# Reshaping a minibinder against a TusA family sulfurtransferase

A tyrosine, with a broad ring for packing and a hydroxyl for hydrogen bonding, sits on a helix of the target, a TusA family sulfurtransferase from Thermoprotei. The site around it includes acidic side chains and a loop bearing cysteine and proline. The binder is a helical protein of 92 residues.

Target sequence: MKGHPNENLVISYKIDKVIDARGVMCPGPILMLTSTLTNMPQGSIIMVIARDPAFEEDLKSWSAYSGNEILDIKRSGEEIIAIIRKNR

Starting binder: PSLVEQHAEGQEEVLKEGKRKGLEKMEIIQRGRKLFLETYKKEKNPSRRNKIRMVFLMLAEAVHAGEVDDPEKFLREVRRRLREVERRARNQ

The two are predicted to dock like this:
């Protein structure tokens, strides 16, 4: 019997909204994120799930100019999962 | 036609117009993406590559938000700003 994997120690975030952007190509996931954040209060935490390999670089650039914070980015197979906090 | 029928016809026409405008926005953004990728592929400097990406994303966001309603104006602006990044690189 294999032991319990330590990956279950990942910090949990209270996610206010999940955006499923799988199958959406660049820059679509960023556009979905921006549209969603517009209607949310400061401090909101959003999870985005994407497959487009450009998403991580898009997100980092977007974070720099938008001022919103990337709390975590994980890869799970072909999927990229990002946790974002609205700062502005 | 009754007021109810006129209202329903107006709602259907508004929905069709909204879908058509959404498809136009996506087409415009994809044309801008093509210009972005052409410039991005040529640039080797990481800071300038990031600037090129930021220019494209900011302009794509403007189209998506309805702040740019002239597709040719959008494409000219993308081309102009990307040329500025390229020109600054050559004038180091």
């Amino acid at each position: 019997m294999k032991g319990h994997p330590n990956e279950n120690l990942v910090i949990s975030y209270k996610i206010d909204k999940v955006i499923d952007a799988r199958g959406v190509m660049c820059p679509g996931p960023i556009l979905m994120l921006t549209s969603t954040l517009t209607n949310m209060p400061q401090g909101s935490i959003i999870m985005v799930i994407a497959r487009d390999p450009a998403f991580e670089e898009d997100l980092k650039s977007w974070s720099a100019y938008s001022g919103n914070e990337i709390l975590d980015i994980k890869r799970s197979g072909e999927e990229i999962i990002a946790i974002i906090r609205k700062n502005r | 036609p009754s007021l109810v029928e006129q209202h329903a016809e107006g709602q259907e026409e508004v929905l069709k117009e909204g879908k058509r405008k959404g498809l136009e926005k996506m087409e415009i953004i994809q044309r801008g993406r093509k210009l972005f990728l052409e410039t991005y592929k040529k640039e080797k400097n990481p800071s300038r590559r990031n600037k090129i990406r930021m220019v494209f994303l900011m302009l794509a966001e403007a189209v998506h938000a309805g702040e740019v309603d002239d597709p040719e104006k959008f494409l000219r602006e993308v081309r102009r700003r990307l040329r500025e990044v390229e020109r600054r690189a050559r004038n180091q």

At the start, the binder's second helix meets the target loop at Cys26 and Pro27, while its third helix lies across target Glu57, Asp58, Tyr65 and Leu31. Each mutant is compared with the reference, the best design so far. All structures and outcomes come from comparing computed models, and none is measured.

## Lysine 34 to arginine

Binder Lys34, in helix 2, has no lasting contact with the target. With arginine in its place, predicted binding is unchanged. Arg34 keeps the positive charge and likewise finds no partner, and the swap is not kept.

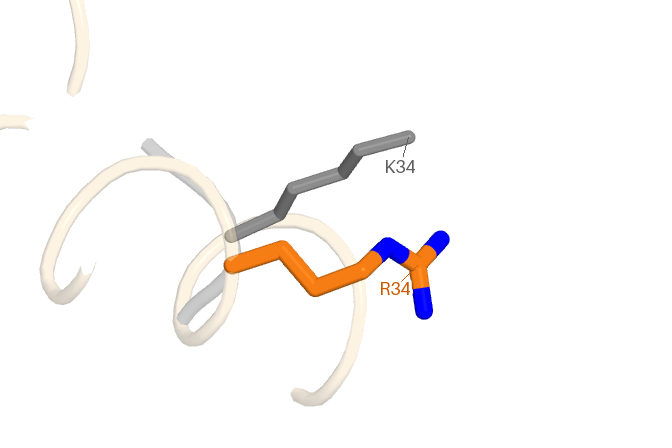
Lysine 34 to arginine, with the old side chain gray and the new one orange; target residues, otherwise blue, are too distant to appear. Only one of the repeated predictions is pictured each time, with dashes for its possible hydrogen bonds; the discussion ignores those that don't recur across predictions.

## Alanine 62 to glycine

Binder Ala62 lies in helix 3 without engaging the target. The glycine mutant scores about level with the reference, which stays in place. Gly62 makes no contact either, and neighboring binder Glu61 stops packing against target Thr34 at no evident cost.

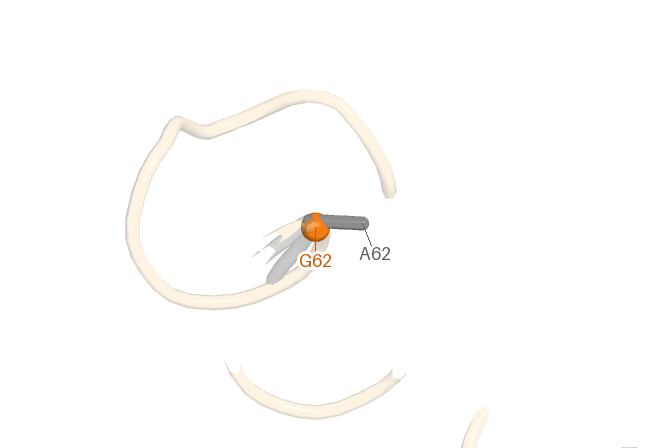
Alanine 62 to glycine, with no target residue near enough to draw.

## Arginine 53 to isoleucine

Binder Arg53, in helix 3, rests against target Glu57 and Ser61 and forms salt bridges with Glu57 and Asp58. Isoleucine greatly reduces predicted binding. The binder can no longer be placed reliably, probably because a short, uncharged side chain cannot pair with the acidic patch.

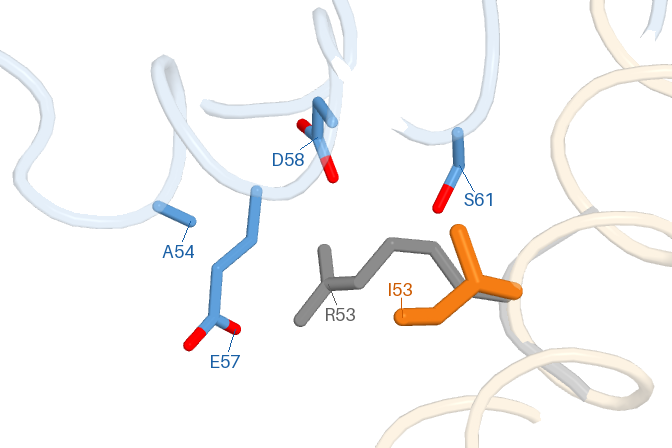
Arginine 53 to isoleucine, overlaid on the reference pose beside target Ala54, Glu57, Asp58 and Ser61.

## Glutamate 61 to lysine

Binder Glu61, in helix 3, hydrogen bonds to target Thr34, Trp62 and Tyr65 and lies against Leu31, Thr34 and Tyr65. The lysine mutant scores far below the reference, and its position on the target is uncertain. A carboxylate accepts hydrogen bonds from hydroxyl and indole groups, whereas lysine's charged amine only donates, so the swap likely dismantles this network.

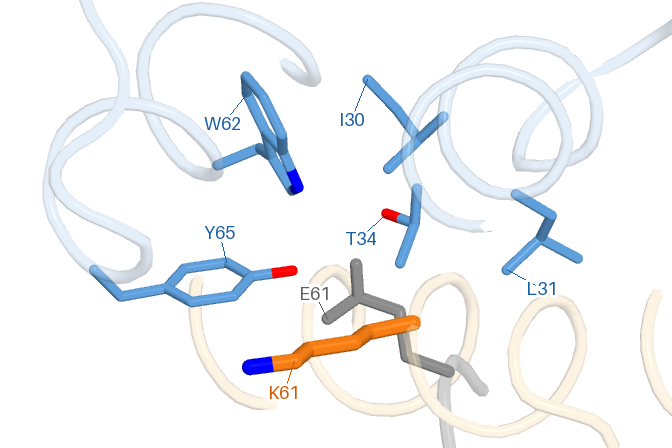
Glutamate 61 to lysine, overlaid on the reference pose among target Ile30, Leu31, Thr34, Trp62 and Tyr65.

## Arginine 33 to phenylalanine

From helix 2, binder Arg33 leans on target Cys26 and hydrogen bonds to its backbone. With phenylalanine, the modelled interaction gets much weaker. No dependable arrangement emerges, plausibly because the ring has no donor to offer the loop's backbone.

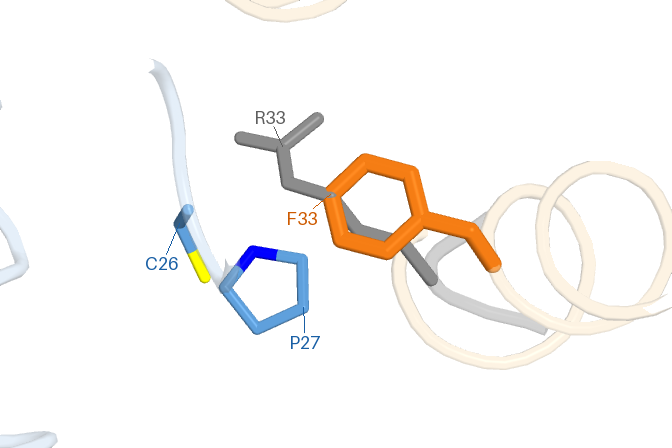
Arginine 33 to phenylalanine, overlaid on the reference pose beside target Cys26 and Pro27.

## Glutamine 30 to methionine

Binder Gln30, in helix 2, only grazes target Met25, Cys26 and Pro27. Methionine leaves predicted binding essentially unchanged and is not adopted. It brushes Cys26 and Pro27, apparently too lightly for its nonpolar character to matter.

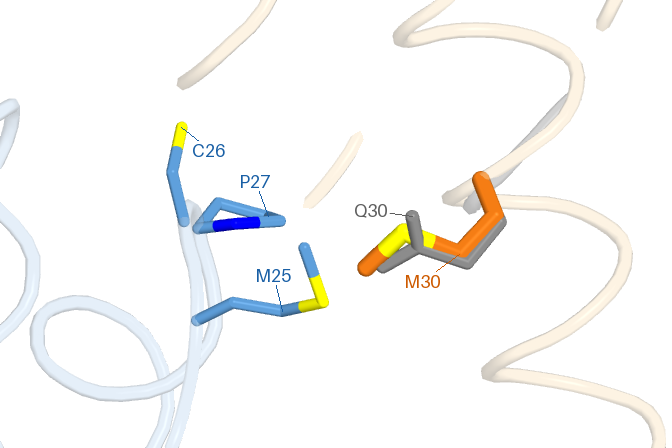
Glutamine 30 to methionine, near target Met25, Cys26 and Pro27.

## Leucine 57 to tyrosine

Binder Leu57, in helix 3, nestles against target Asp58 and Tyr65. The tyrosine mutant is predicted to bind far more weakly. Its placement is unresolved, which suggests that a space suited to leucine cannot hold a longer, rigid ring with a polar tip.

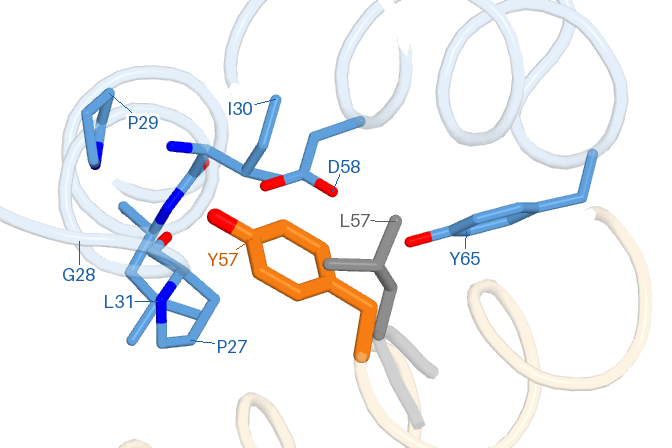
Leucine 57 to tyrosine, overlaid on the reference pose with target Pro27 through Leu31, Asp58 and Tyr65.

## Arginine 33 to methionine

Methionine now replaces binder Arg33, the hydrogen bond partner of the target's Cys26 backbone. Predicted binding is sharply reduced, and the complex has no trustworthy geometry. Flexible methionine fares like rigid phenylalanine, so the missing ingredient is probably arginine's charged, hydrogen-donating end.

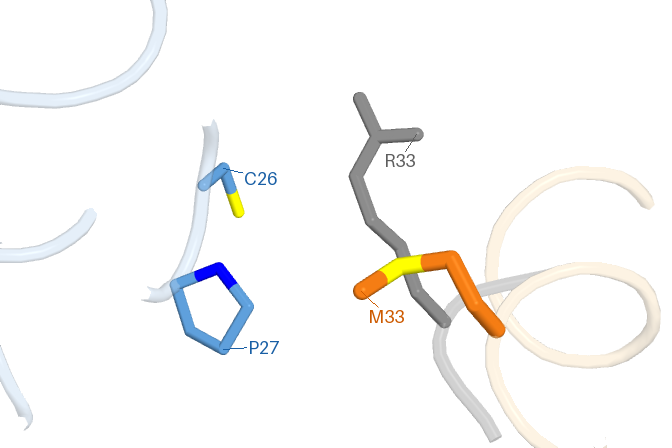
Arginine 33 to methionine, overlaid on the reference pose beside target Cys26 and Pro27.

## Alanine 60 to lysine

Binder Ala60, in helix 3, makes glancing contact with target Pro27 and Leu31. The lysine mutant scores well below the reference, with no settled way of docking. Alanine's light contact may reflect a narrow gap, where lysine would crowd the target and bury a charge.

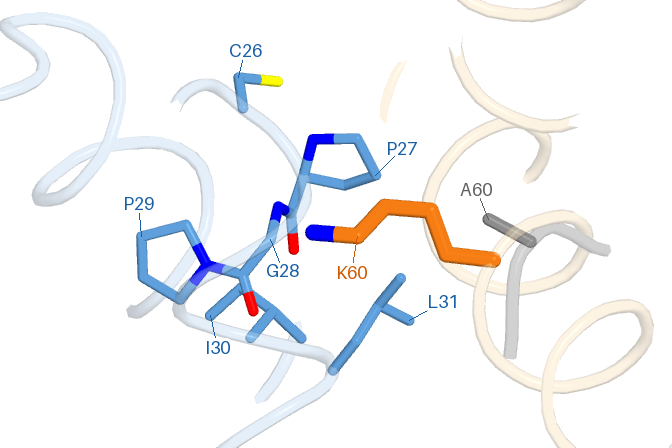
Alanine 60 to lysine, overlaid on the reference pose with target Cys26 through Leu31.

## Asparagine 50 to serine and glutamate 61 to phenylalanine

Both swaps fall in helix 3, where binder Asn50 hydrogen bonds to target Ser61, and binder Glu61 to target Thr34, Trp62 and Tyr65. The modelled interaction gets far weaker, and the binder's orientation becomes unclear. Losing the carboxylate could suffice, as the earlier lysine mutant suggests, but the serine's share cannot be separated.

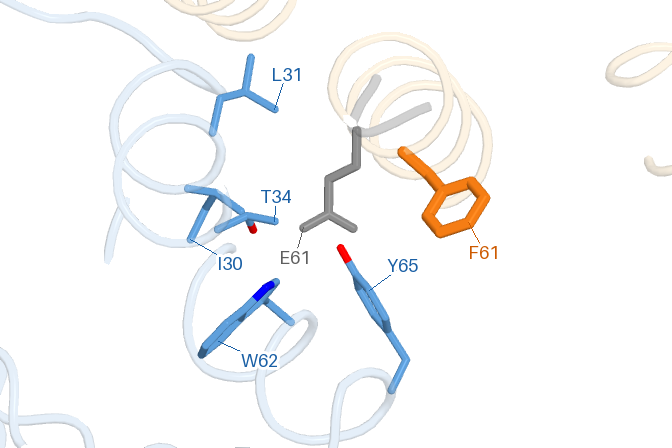
Glutamate 61 to phenylalanine, overlaid on the reference pose among target Ile30, Leu31, Thr34, Trp62 and Tyr65.

## Asparagine 50 to methionine and alanine 62 to glycine

This mutant changes binder Asn50, which hydrogen bonds to target Ser61, along with binder Ala62, which has no regular partner. Predicted binding is improved, and both swaps enter the reference.

Met50 skims target Lys60, Ser61 and Ala64, Gly62 remains out of contact, and binder Glu61 stops packing against target Leu31. Since the glycine alone made no difference, methionine is the likelier cause, though the two may cooperate. It might cover a little nonpolar surface, but such faint contacts do not clearly explain the gain.

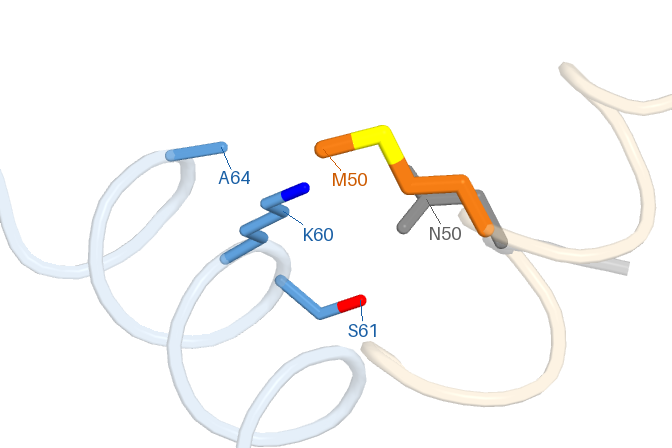
Asparagine 50 to methionine, near target Lys60, Ser61 and Ala64.

## Isoleucine 29 to threonine

Binder Ile29, in helix 2, sits against target Pro27. With threonine, the design is predicted to bind much more weakly than the new reference. Thr29 still meets the proline, but the hydrogen bond from binder His64 to target Ser35 disappears. A smaller, more polar side chain probably covers the ring less well, so a contact can persist while losing much of its value.

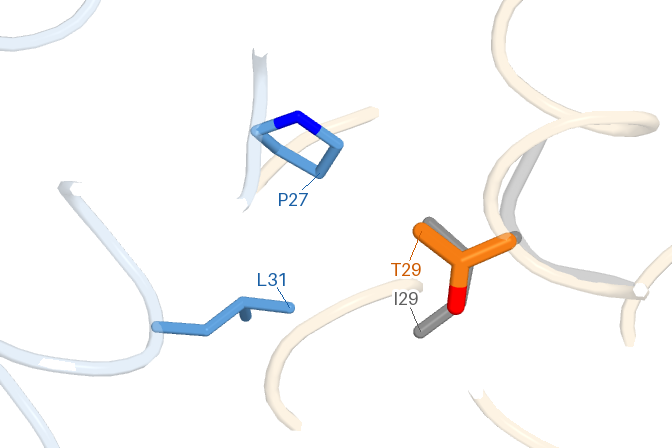
Isoleucine 29 to threonine, near target Pro27 and Leu31.

## Phenylalanine 56 to leucine and methionine 58 to valine

In helix 3, binder Phe56 presses on target Pro27 and binder Met58 on target Tyr65. The double mutant scores far below the reference and cannot be positioned with confidence. Both replacements are nonpolar but shorter, so they may leave gaps; either or both could be responsible.

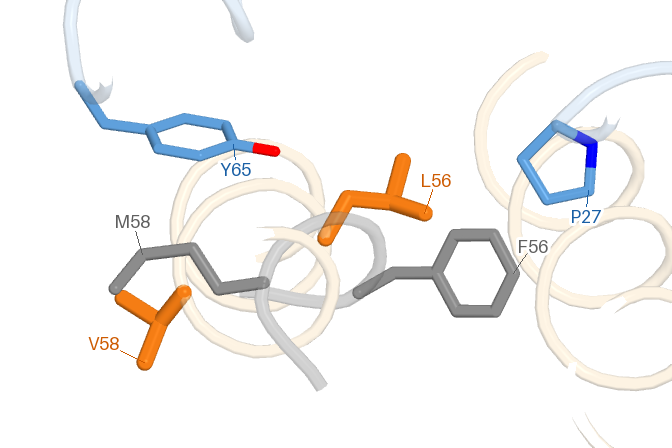
Phenylalanine 56 to leucine and methionine 58 to valine, overlaid on the reference pose with target Pro27 and Tyr65.

## Arginine 53 to threonine and methionine 58 to isoleucine

In this reference, binder Arg53 touches target Glu57 and Ser61 and forms a salt bridge with Asp58, while binder Met58 meets target Tyr65. Together the swaps greatly reduce predicted binding, leaving no well-defined complex. The lost charge is a likely cause, given the earlier swap of Arg53, although isoleucine at position 58 may also fit poorly.

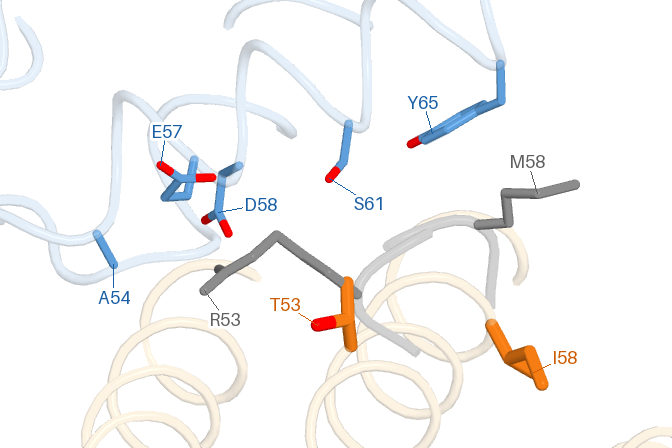
Arginine 53 to threonine and methionine 58 to isoleucine, overlaid on the reference pose with target Ala54, Glu57, Asp58, Ser61 and Tyr65.

## Lysine 34 to arginine, alongside Met50 and Gly62

Binder Lys34 still has no stable partner on the target when this swap recurs. Predicted binding is again unchanged. Arg34 does not engage the target in this background either, and lysine stays.

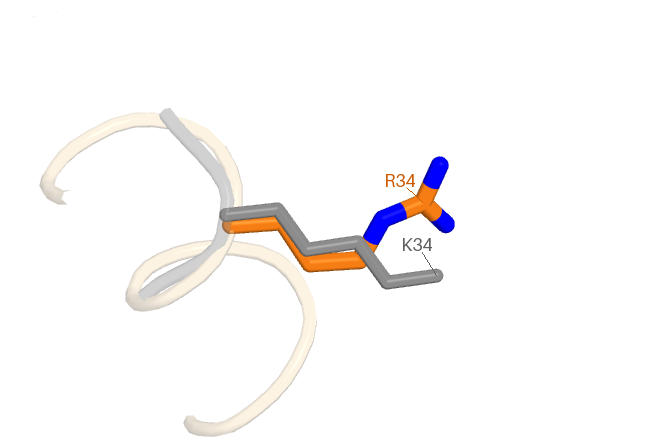
Lysine 34 to arginine, with no target residue within drawing range.

## Valine 55 to alanine

Binder Val55 belongs to helix 3 but makes no sustained target contact. With alanine, the modelled interaction gets stronger, and this mutant becomes the reference.

Ala55 is also out of contact, yet the interface shifts. Binder Ala60 now packs against target Pro27, and binder Arg81 against target Tyr65. Meanwhile, binder Met54 leaves target Ser61, and hydrogen bonds are lost from binder Gln30 to the target's Cys26 backbone and from binder Glu61 to target Thr34. Alanine suits a helix better than valine and may let this one settle differently, an indirect effect at most.

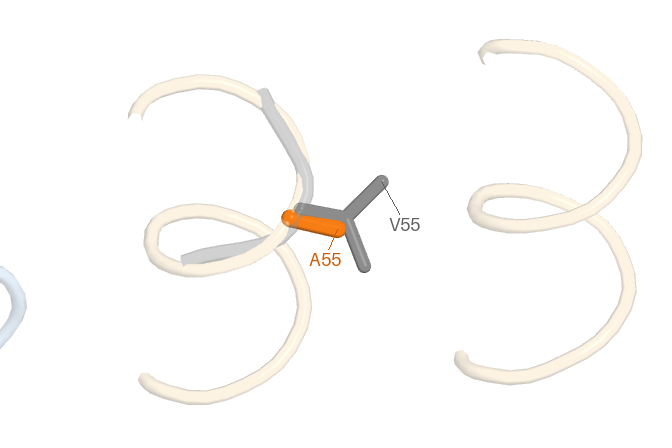
Valine 55 to alanine, with no target residue close enough to show.

## Histidine 7 to phenylalanine

Binder His7, in helix 1, lies outside the interface. The phenylalanine mutant is predicted to bind more tightly and takes over as the reference.

Phe7 has no steady hold on the target itself. However, binder Met54 returns to target Ser61, binder Leu57 gains target Ile30, and binder Glu61 recovers its hydrogen bond to target Thr34. The nonpolar ring perhaps improves packing within the binder and so steadies helix 3.

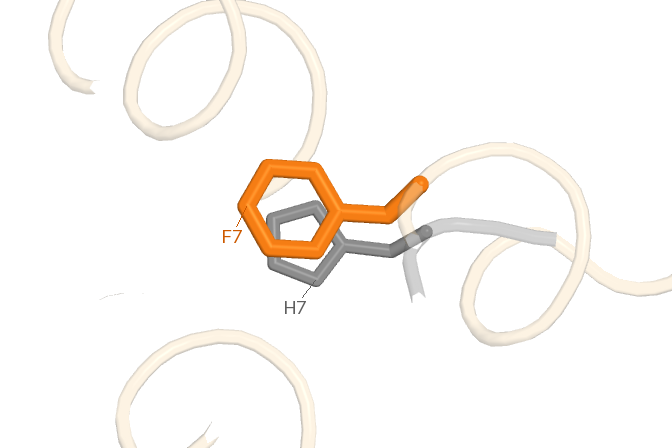
Histidine 7 to phenylalanine, with no target residue nearby to draw.

## Lysine 51 to leucine

Binder Lys51, in helix 3, forms no persistent target contact. The leucine mutant scores about the same as the reference and is not kept. Leu51 gains no partner, while binder Val85 and Arg88 lose their contacts with target Ala64, suggesting that these contribute little.

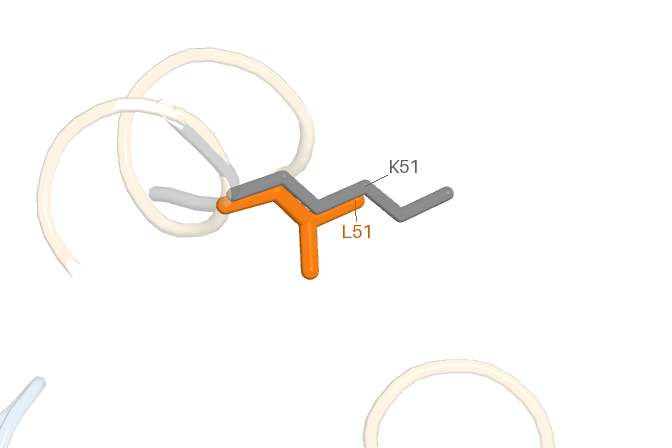
Lysine 51 to leucine, with no target residue in drawing range.

## The resulting design and what the target favors

The best design carries histidine 7 to phenylalanine, asparagine 50 to methionine, valine 55 to alanine and alanine 62 to glycine. It is predicted to bind far more tightly than the start, with a confidently modelled interface.

Final binder: PSLVEQFAEGQEEVLKEGKRKGLEKMEIIQRGRKLFLETYKKEKNPSRRMKIRMAFLMLAEGVHAGEVDDPEKFLREVRRRLREVERRARNQ

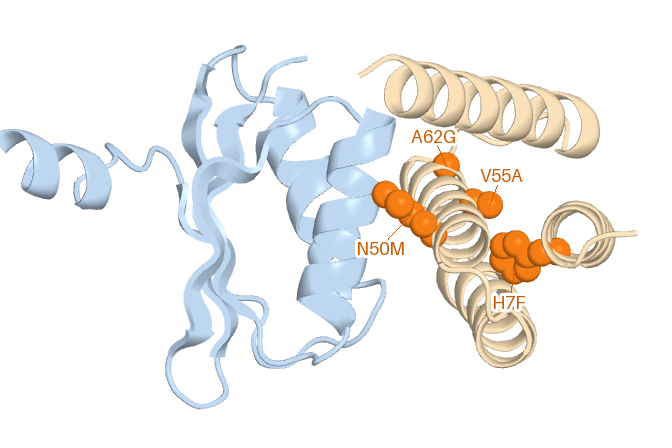
The whole final complex, with the target pale blue, the binder pale orange and side chains that differ from the start as orange spheres.

The predictions favor keeping the binder's polar anchors: Arg53 for the target's acidic Glu57 and Asp58, Glu61 to accept hydrogen bonds from target Thr34, Trp62 and Tyr65, and Arg33 for the backbone of target Cys26.

Around these, they favor closely fitted nonpolar side chains. Binder Ile29, Phe56 and a small Ala60 surround target Pro27, while binder Met54, Leu57 and Met58 cover target Tyr65. The case for Phe56 and Met58 rests on paired swaps, and that for Met54 on contacts alone. Helix 4 adds contacts at target Ala64 that appear dispensable.

The models disfavor removing or reversing the anchors' charges, placing bulky polar residues at binder positions 57 and 60, and shrinking the cover over target Pro27. Their gains come at the rim or away from direct contact, with binder Met50 (paired with Gly62), Ala55 and Phe7, all of which leave the central side chains in place.